# An antibody Fv against a bacterial C-methyltransferase domain-containing protein

An arginine projects from a helix near the C-terminus of this bacterial C-methyltransferase domain-containing protein. A pair of alanines follows it, and then a turn into the closing strand. All structures and outcomes here came from computation, not from experiment.

Target: MTPKGVTEKSRLTYEYIQYSYNFYKNARQKLRDLYSDLERKGVKRIVFYGASDLAEIAYLSLQETNLELVAVVDDEKMGKKFMRFAVAGPAILGSVAHDVILITSINSTQIILRNIAAMGISPQDVVQIG

Starting Fv: VH: QVQLVQSGGGLVQPGGSLRVSCAASGFTFDDVFLDWVRQAPGKGFEWVGRSFSGSGRSTTEYAASVRGRFTISRHTSEDLLYLELNTVKTEDTAVYFCARSDFTRSGYRIVDTGMDIWGQGTMVTVSS VL: DIQMTQSPSSVSASVGDRVIITCRASQGKDLPVAWYQQKPGRAPRLLIYDASKLHSGVPSRFSGRGSGTEFTLTINSLQPEDFATYYCQQNYKYPLTFGGGTKVEIK

Backbone model:
């Protein structure tokens, strides 16, 4: 690898790190605003739909609040670990007491919303990071 | 033109059965809410029930007053919605409307757009 | 169940008047509420959804507001075509429920 090639690889790595950090910062701010609004409206119990990297950020931000995560559901990752939770199938949404469902998937938002509606759950109990 | 076209209805005796139908024109039923709503003569509205189908799943919801007696169903791939009225009572006399609602994003929230398309109404009269 | 109590049951008004119609929900906070207009022998027409959002094609003289359990529809300058019956509806929780209606009549 030439000196120019090493320099170029280092620049691309730095730019990727900056992009990832800005994504993280922006997500954290949106989640703080969302959680603040939910607390004002008397929400206490939240379910995450999507066991993803975004869900991890959402979990960290949730620890700064009085909101409680009661379940994590995912269509494809049932049985895997997410923090202190075993990821469940979405069917438990009919039995687990919750106030809102937070969509914590980046790439499947429309599919998840349709799945929730098809379970007879009001789409207006659903929130997402905009 | 986007519309809902209704058919069926008419006179039925108490305890009898009747089917009313609702068809899409200019749109498809996938990924929207479809409701049955009734209006007794000279009265306000009563929601009868709702159907939703999307992502290979479907669900129906019913008002307590009709649960167990009425059935909402869809004809797969033909964009037809049915309401089957069974064991009818005189209190079921009304104009029956089908209506469409959708949902959309508003900031953090998902909101129902309200019933933005209504069928023309079908009169059902339950009389001895 | 969420009951929607609508008032007044009727209003006599003249063209150009401001008309205010109120709905109150028996429970809940800041519910999504829709408003419909119905003329005799016709299907209802959507005016407002999510308490304050104007449906496409509805004149701007119609506006909606909601806070807590109380929701209002305002017609700022009543026109001849606005004489009709108006209904509120909550679409948050099953069963979906409607207000009893407000008939707006010419004075």
């Amino acid at each position: 690898m030439t000196p120019k090639g090493v320099t170029e690889k280092s620049r691309l790595t730095y730019e990727y790190i900056q992009y990832s950090y800005n994504f993280y910062k922006n997500a954290r701010q949106k989640l703080r605003d969302l959680y603040s609004d939910l607390e004002r409206k008397g929400v206490k119990r939240i379910v995450f739909y999507g066991a993803s990297d975004l869900a991890e950020i959402a979990y960290l931000s949730l620890q700064e609040t009085n909101l409680e995560l009661v379940a994590v559901v995912d269509d494809e990752k049932m049985g895997k670990k997410f923090m202190r939770f075993a990821v469940a199938g979405p069917a438990i949404l009919g039995s687990v007491a919750h106030d809102v469902i937070l969509i914590t998937s980046i790439n499947s938002t429309q599919i998840i919303l349709r799945n929730i509606a098809a379970m007879g759950i009001s789409p207006q109990d659903v929130v997402q990071i905009g | 033109q986007v519309q809902l076209v209704q058919s069926g209805g008419g006179l039925v005796q108490p305890g009898g059965s009747l089917r009313v139908s609702c068809a899409a024109s200019g749109f498809t039923f996938d990924d929207v809410f479809l409701d049955w709503v009734r209006q007794a003569p000279g009265k306000g509205f009563e929601w009868v029930g709702r159907s939703f189908s999307g992502s290979g799943r479907s669900t129906t919801e019913y008002a307590a007053s009709v649960r167990g007696r009425f059935t909402i169903s869809r004809h797969t791939s033909e964009d037809l919605l049915y309401l089957e009225l069974n064991t009818v009572k005189t209190e079921d006399t009304a104009v029956y409307f089908c209506a469409r609602s959708d949902f959309t994003r508003s900031g953090y929230r998902i909101v129902d757009t309200g019933m933005d398309i209504w069928g023309q109404g079908t009169m059902v009269t339950v009389s001895s | 169940d969420i009951q929607m109590t609508q008032s007044p049951s009727s209003v006599s008004a003249s063209v150009g008047d401001r008309v205010i119609i109120t709905c109150r929900a028996s429970q809940g906070k800041d519910l999504p509420v829709a408003w419909y207009q119905q003329k005799p022998g016709r299907a209802p027409r959507l005016l407002i959804y999510d308490a304050s959002k104007l449906h496409s094609g509805v004149p701007s003289r119609f506006s909606g507001r909601g806070s807590g359990t109380e929701f209002t529809l305002t017609i700022n300058s009543l026109q001849p075509e606005d004489f009709a019956t108006y209904y509120c509806q909550q679409n948050y929780k099953y069963p979906l429920t409607f207000g009893g209606g407000t008939k707006v009549e010419i004075k």

Numbering is sequential along each chain. Antibody residues are marked heavy or light, and unmarked residues belong to the target.

## Heavy CDR1 and the helix arginine

Heavy Asp31Ala replaced a residue that lay against Arg114 and formed a salt bridge with it. The sequence containing it was predicted to bind about as tightly as the starting design, and it was not kept. The alanine only grazed Arg114. Either the salt bridge mattered little, or new hydrogen bonds from heavy Tyr108 to Asp37 and heavy Arg109 to Gln124 offset its loss.

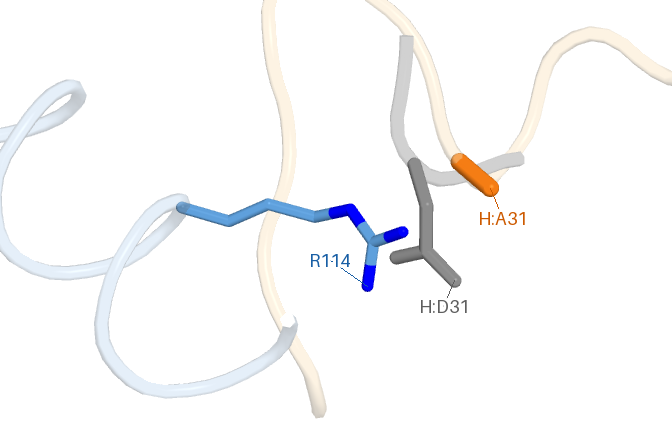
Heavy Asp31Ala beside Arg114, with the old binder overlaid on the new pose, the old side chain gray, the new one orange and the target blue. Dashes in these pictures mark polar contacts in a single prediction; the text counts only contacts that most of the models share.

## The heavy loops around the alanine pair

Heavy Phe52His changed a CDR2 ring that covered Ala117 and Ala118. Carrying it, the binder was impaired in predicted binding relative to the starting design. No reliable pose emerged, though a polar imidazole plausibly suited these methyl groups less well.

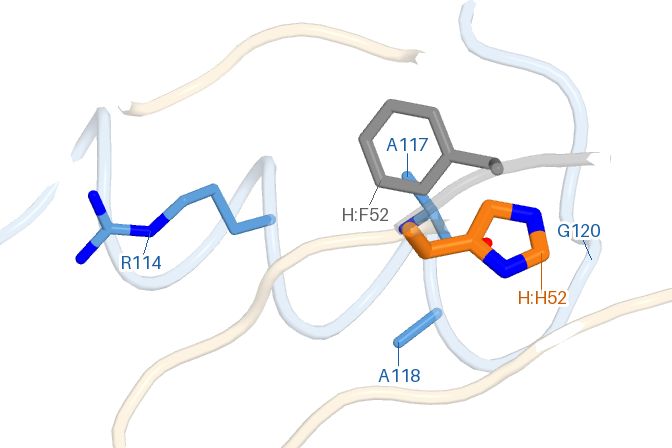
Heavy Phe52His near Arg114, Ala117, Ala118 and Gly120.

Heavy Thr59Val altered a CDR2 residue resting on Ala118, Met119 and Gly120. Swapping it in left a weaker predicted binder. The complex could not be modelled with confidence, but trading a hydroxyl for a methyl at the same size was apparently no help.

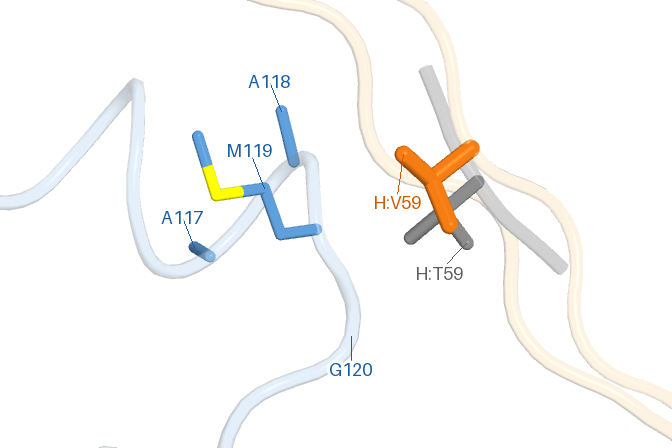
Heavy Thr59Val near Ala117, Ala118, Met119 and Gly120.

Heavy Phe103Tyr added a hydroxyl to a CDR3 ring that touched Ala117 and Pro123. Grafting it onto the starting design loosened the modelled grip. The pose was uncertain, so it is only an inference that this nonpolar spot disfavored the extra bulk or polarity.

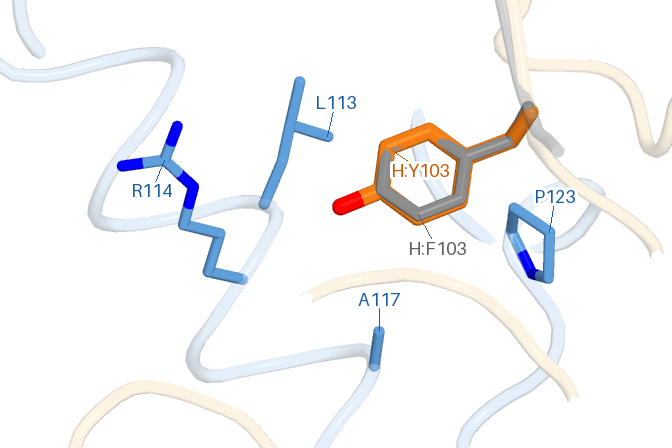
Heavy Phe103Tyr near Leu113, Arg114, Ala117 and Pro123.

Heavy Arg57Asn shortened a CDR2 side chain that leaned on Ala118. This sequence was predicted to bind more loosely, and it gave no trustworthy pose to show why.

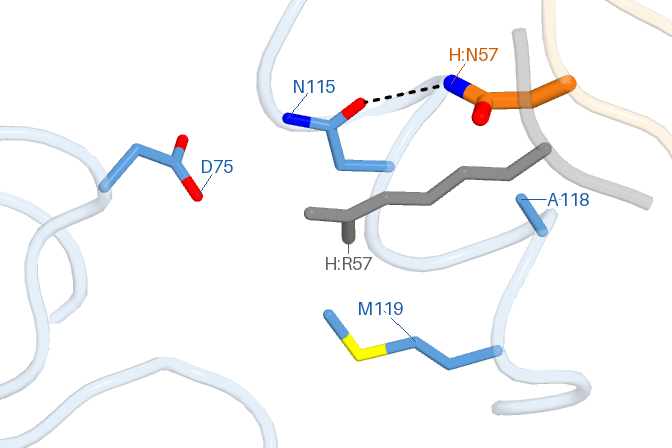
Heavy Arg57Asn near Asn115, Ala118 and Met119.

Heavy Arg57Trp put an indole in place of the same Ala118 contact. Carrying it, the binder was impaired in computed binding, again without a dependable pose. Arginine's flexible reach or its charge may have mattered, since both replacements lacked them.

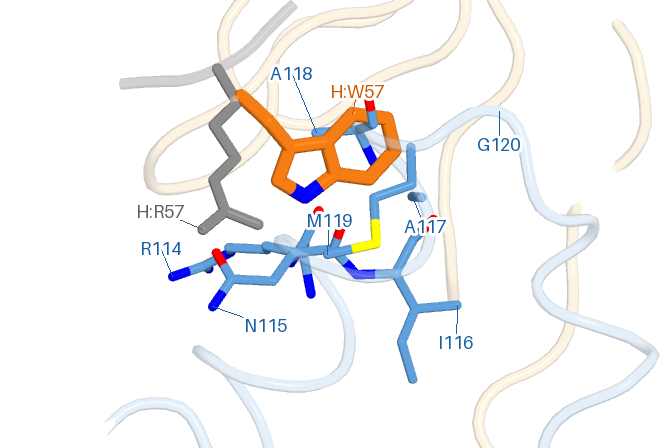
Heavy Arg57Trp, overlaid on the earlier design's pose, near the stretch from Arg114 to Gly120.

Heavy Thr59Phe enlarged the residue on Ala118, Met119 and Gly120. Swapping it in left a far stronger predicted binder, which became the best design so far. The ring met the same residues, while light Tyr92 gained packing on Ser122 and light Asn91 lost its hydrogen bond to Gln124. A broad, flat face probably covered the helix end and its exposed glycine better than threonine or valine could.

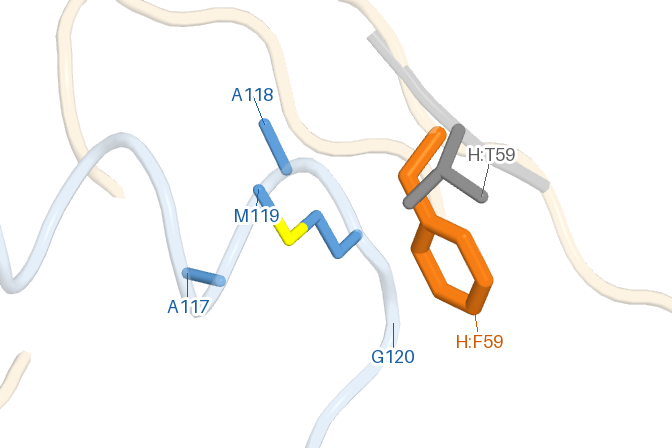
Heavy Thr59Phe with Ala117, Ala118, Met119 and Gly120.

Heavy Phe59Tyr added a hydroxyl to that ring on Ala118, Met119 and Gly120. Grafting it onto the best design so far greatly loosened the predicted grip, so phenylalanine stayed. Tyrosine kept those neighbors, but heavy Phe103 left Ala117 and light Tyr92 left Ser122. The hydroxyl found no hydrogen-bond partner on the target and may have nudged the antibody out of position.

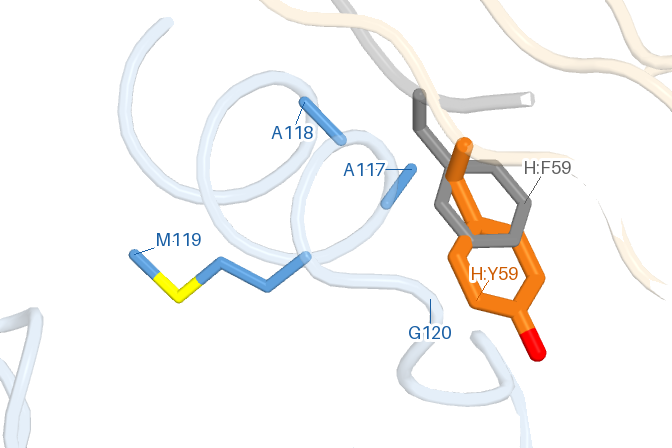
Heavy Phe59Tyr with Ala117, Ala118, Met119 and Gly120.

Heavy Phe52Ile removed a ring that by now touched Arg114 as well as Ala117 and Ala118. The sequence containing it was predicted to bind much more loosely than the best design so far. Isoleucine reached only the alanines, and heavy Arg105 lost a hydrogen bond to the Ile129 backbone. Together with the histidine variant, this suggested a need for a ring both broad and nonpolar.

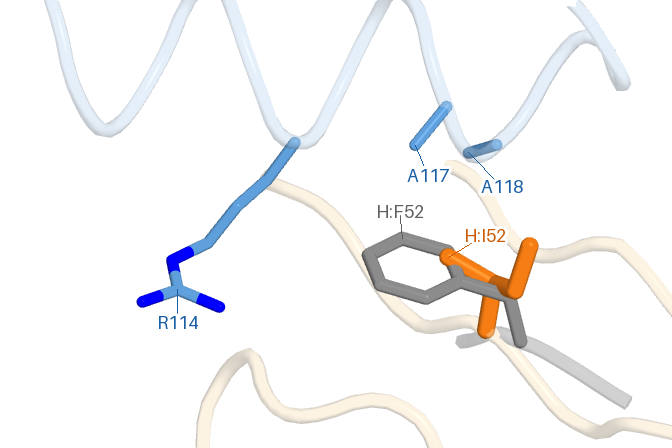
Heavy Phe52Ile with Arg114, Ala117 and Ala118.

## The CDR3 loops and the C-terminal strand

Heavy Ile110Phe enlarged a residue seated among Leu113, Pro123, Val126 and Gln128. Carrying it, the binder was greatly improved in predicted binding and became the best design so far. The ring gave up Pro123 but extended to Thr109 and the target's Ile103, probably filling a hydrophobic recess between helix and sheet. Elsewhere, heavy Arg105 gained a hydrogen bond to Gln128, and heavy Phe103 moved off Ala117.

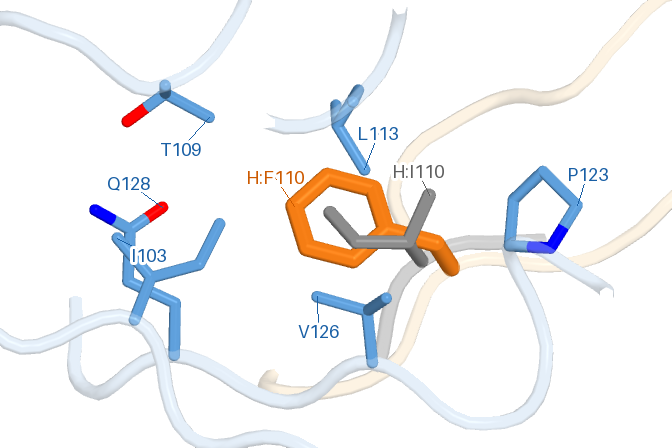
Heavy Ile110Phe among target residues Ile103, Thr109, Leu113, Pro123, Val126 and Gln128.

Heavy Tyr108Gln replaced a side chain that lay on Leu34, Asp37 and Val127 and hydrogen-bonded to Asp37 and Lys41. Its backbone paired with that of Gln128. Swapping in glutamine left a weaker predicted binder, and tyrosine was retained. Of those contacts, only Leu34 and the backbone pairing survived. Glutamine seemingly could not both cover the nonpolar surface and reach the charged pair.

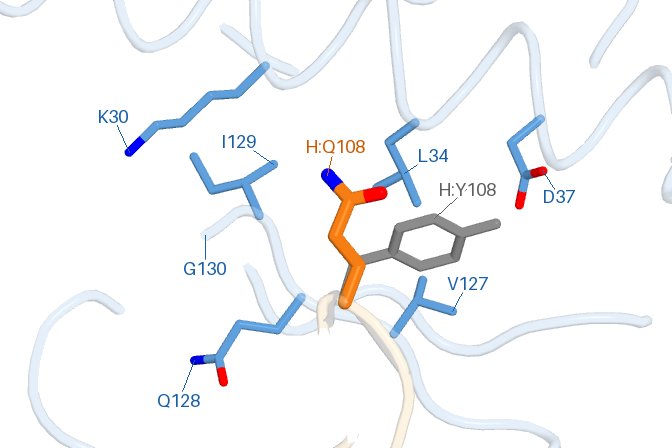
Heavy Tyr108Gln near Leu34, Asp37, Val127 and Gln128.

Light Asn91Phe changed a CDR3 residue that had regained its backbone hydrogen bond with Gln124. Grafting it onto the best design so far sharply loosened the modelled grip. The bond vanished, the ring merely brushed Ser122, and light Tyr92 lost both its packing and its hydrogen bond with Asp125. The added bulk probably displaced the loop from this polar edge.

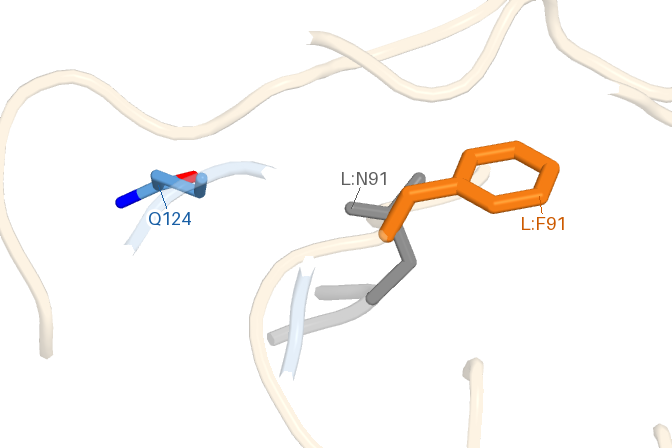
Light Asn91Phe beside Gln124.

Heavy Phe103Ile trimmed a ring that now touched Leu113 and Pro123. The sequence containing it was predicted to bind more tightly and became the best design so far. Isoleucine kept only Pro123, but heavy Phe110 gained Pro123 and Val127, and light Tyr92 returned to Gln124. A smaller nonpolar residue may have let the neighboring ring settle, which would also fit the poorer result with tyrosine. Isoleucine was tested only alongside heavy Phe110.

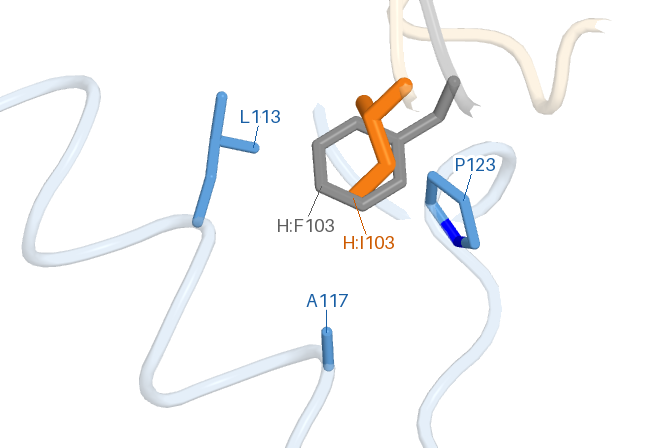
Heavy Phe103Ile near Leu113, Ala117 and Pro123.

## Heavy CDR2 beside Arg114

Heavy Phe52Asp put a carboxylate where the ring spanned Arg114, Ala117 and Ala118. Carrying it, the binder was severely impaired in predicted binding against the best design so far. Aspartate formed a salt bridge with Arg114, but heavy Asp31 lost its own, the alanine packing at this position disappeared, and heavy Phe59 slipped off Met119. The variant apparently sacrificed nonpolar coverage just to relocate an ion pair.

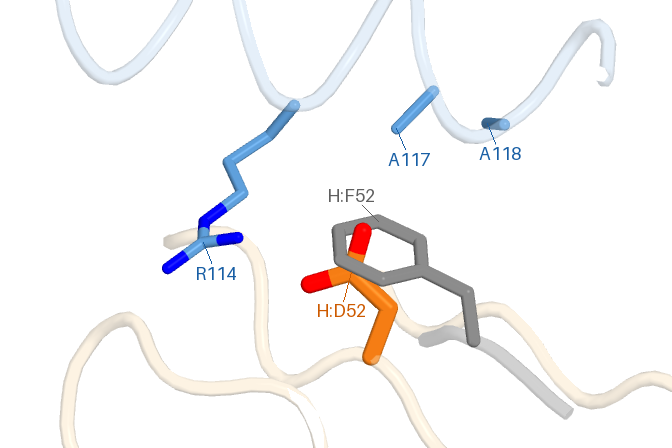
Heavy Phe52Asp with Arg114, Ala117 and Ala118.

## What the target favors

The best design overall carried heavy Thr59Phe/Phe103Ile/Ile110Phe. It had a confidently modelled interface and was predicted to bind far better than the start.

Final Fv: VH: QVQLVQSGGGLVQPGGSLRVSCAASGFTFDDVFLDWVRQAPGKGFEWVGRSFSGSGRSFTEYAASVRGRFTISRHTSEDLLYLELNTVKTEDTAVYFCARSDITRSGYRFVDTGMDIWGQGTMVTVSS VL: DIQMTQSPSSVSASVGDRVIITCRASQGKDLPVAWYQQKPGRAPRLLIYDASKLHSGVPSRFSGRGSGTEFTLTINSLQPEDFATYYCQQNYKYPLTFGGGTKVEIK

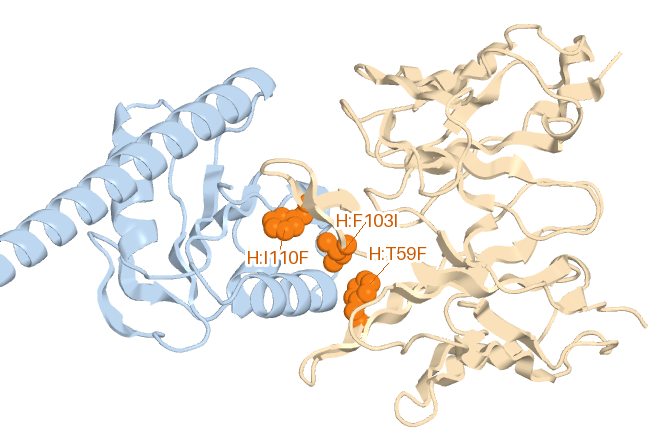
The final complex, with the target pale blue, the binder pale orange and the substituted side chains as orange spheres.

The predictions favored phenylalanine at heavy 52 across Arg114 and the alanine pair, at heavy 59 over the helix end and Gly120, and at heavy 110 in the recess by Leu113 and Val126. Next to that last ring, they preferred the smaller isoleucine at heavy 103, against Pro123. Around this nonpolar core, they supported keeping heavy Tyr108 for Asp37 and Lys41, heavy Arg57 on Ala118, and light Asn91 by Gln124, with light Tyr92 reaching Asp125.

They argued against ring hydroxyls at heavy 59 and 103, polar or smaller residues at heavy 52, and a bulky ring at light 91. Covering the nonpolar surface appeared to count for more than pairing a charge with Arg114.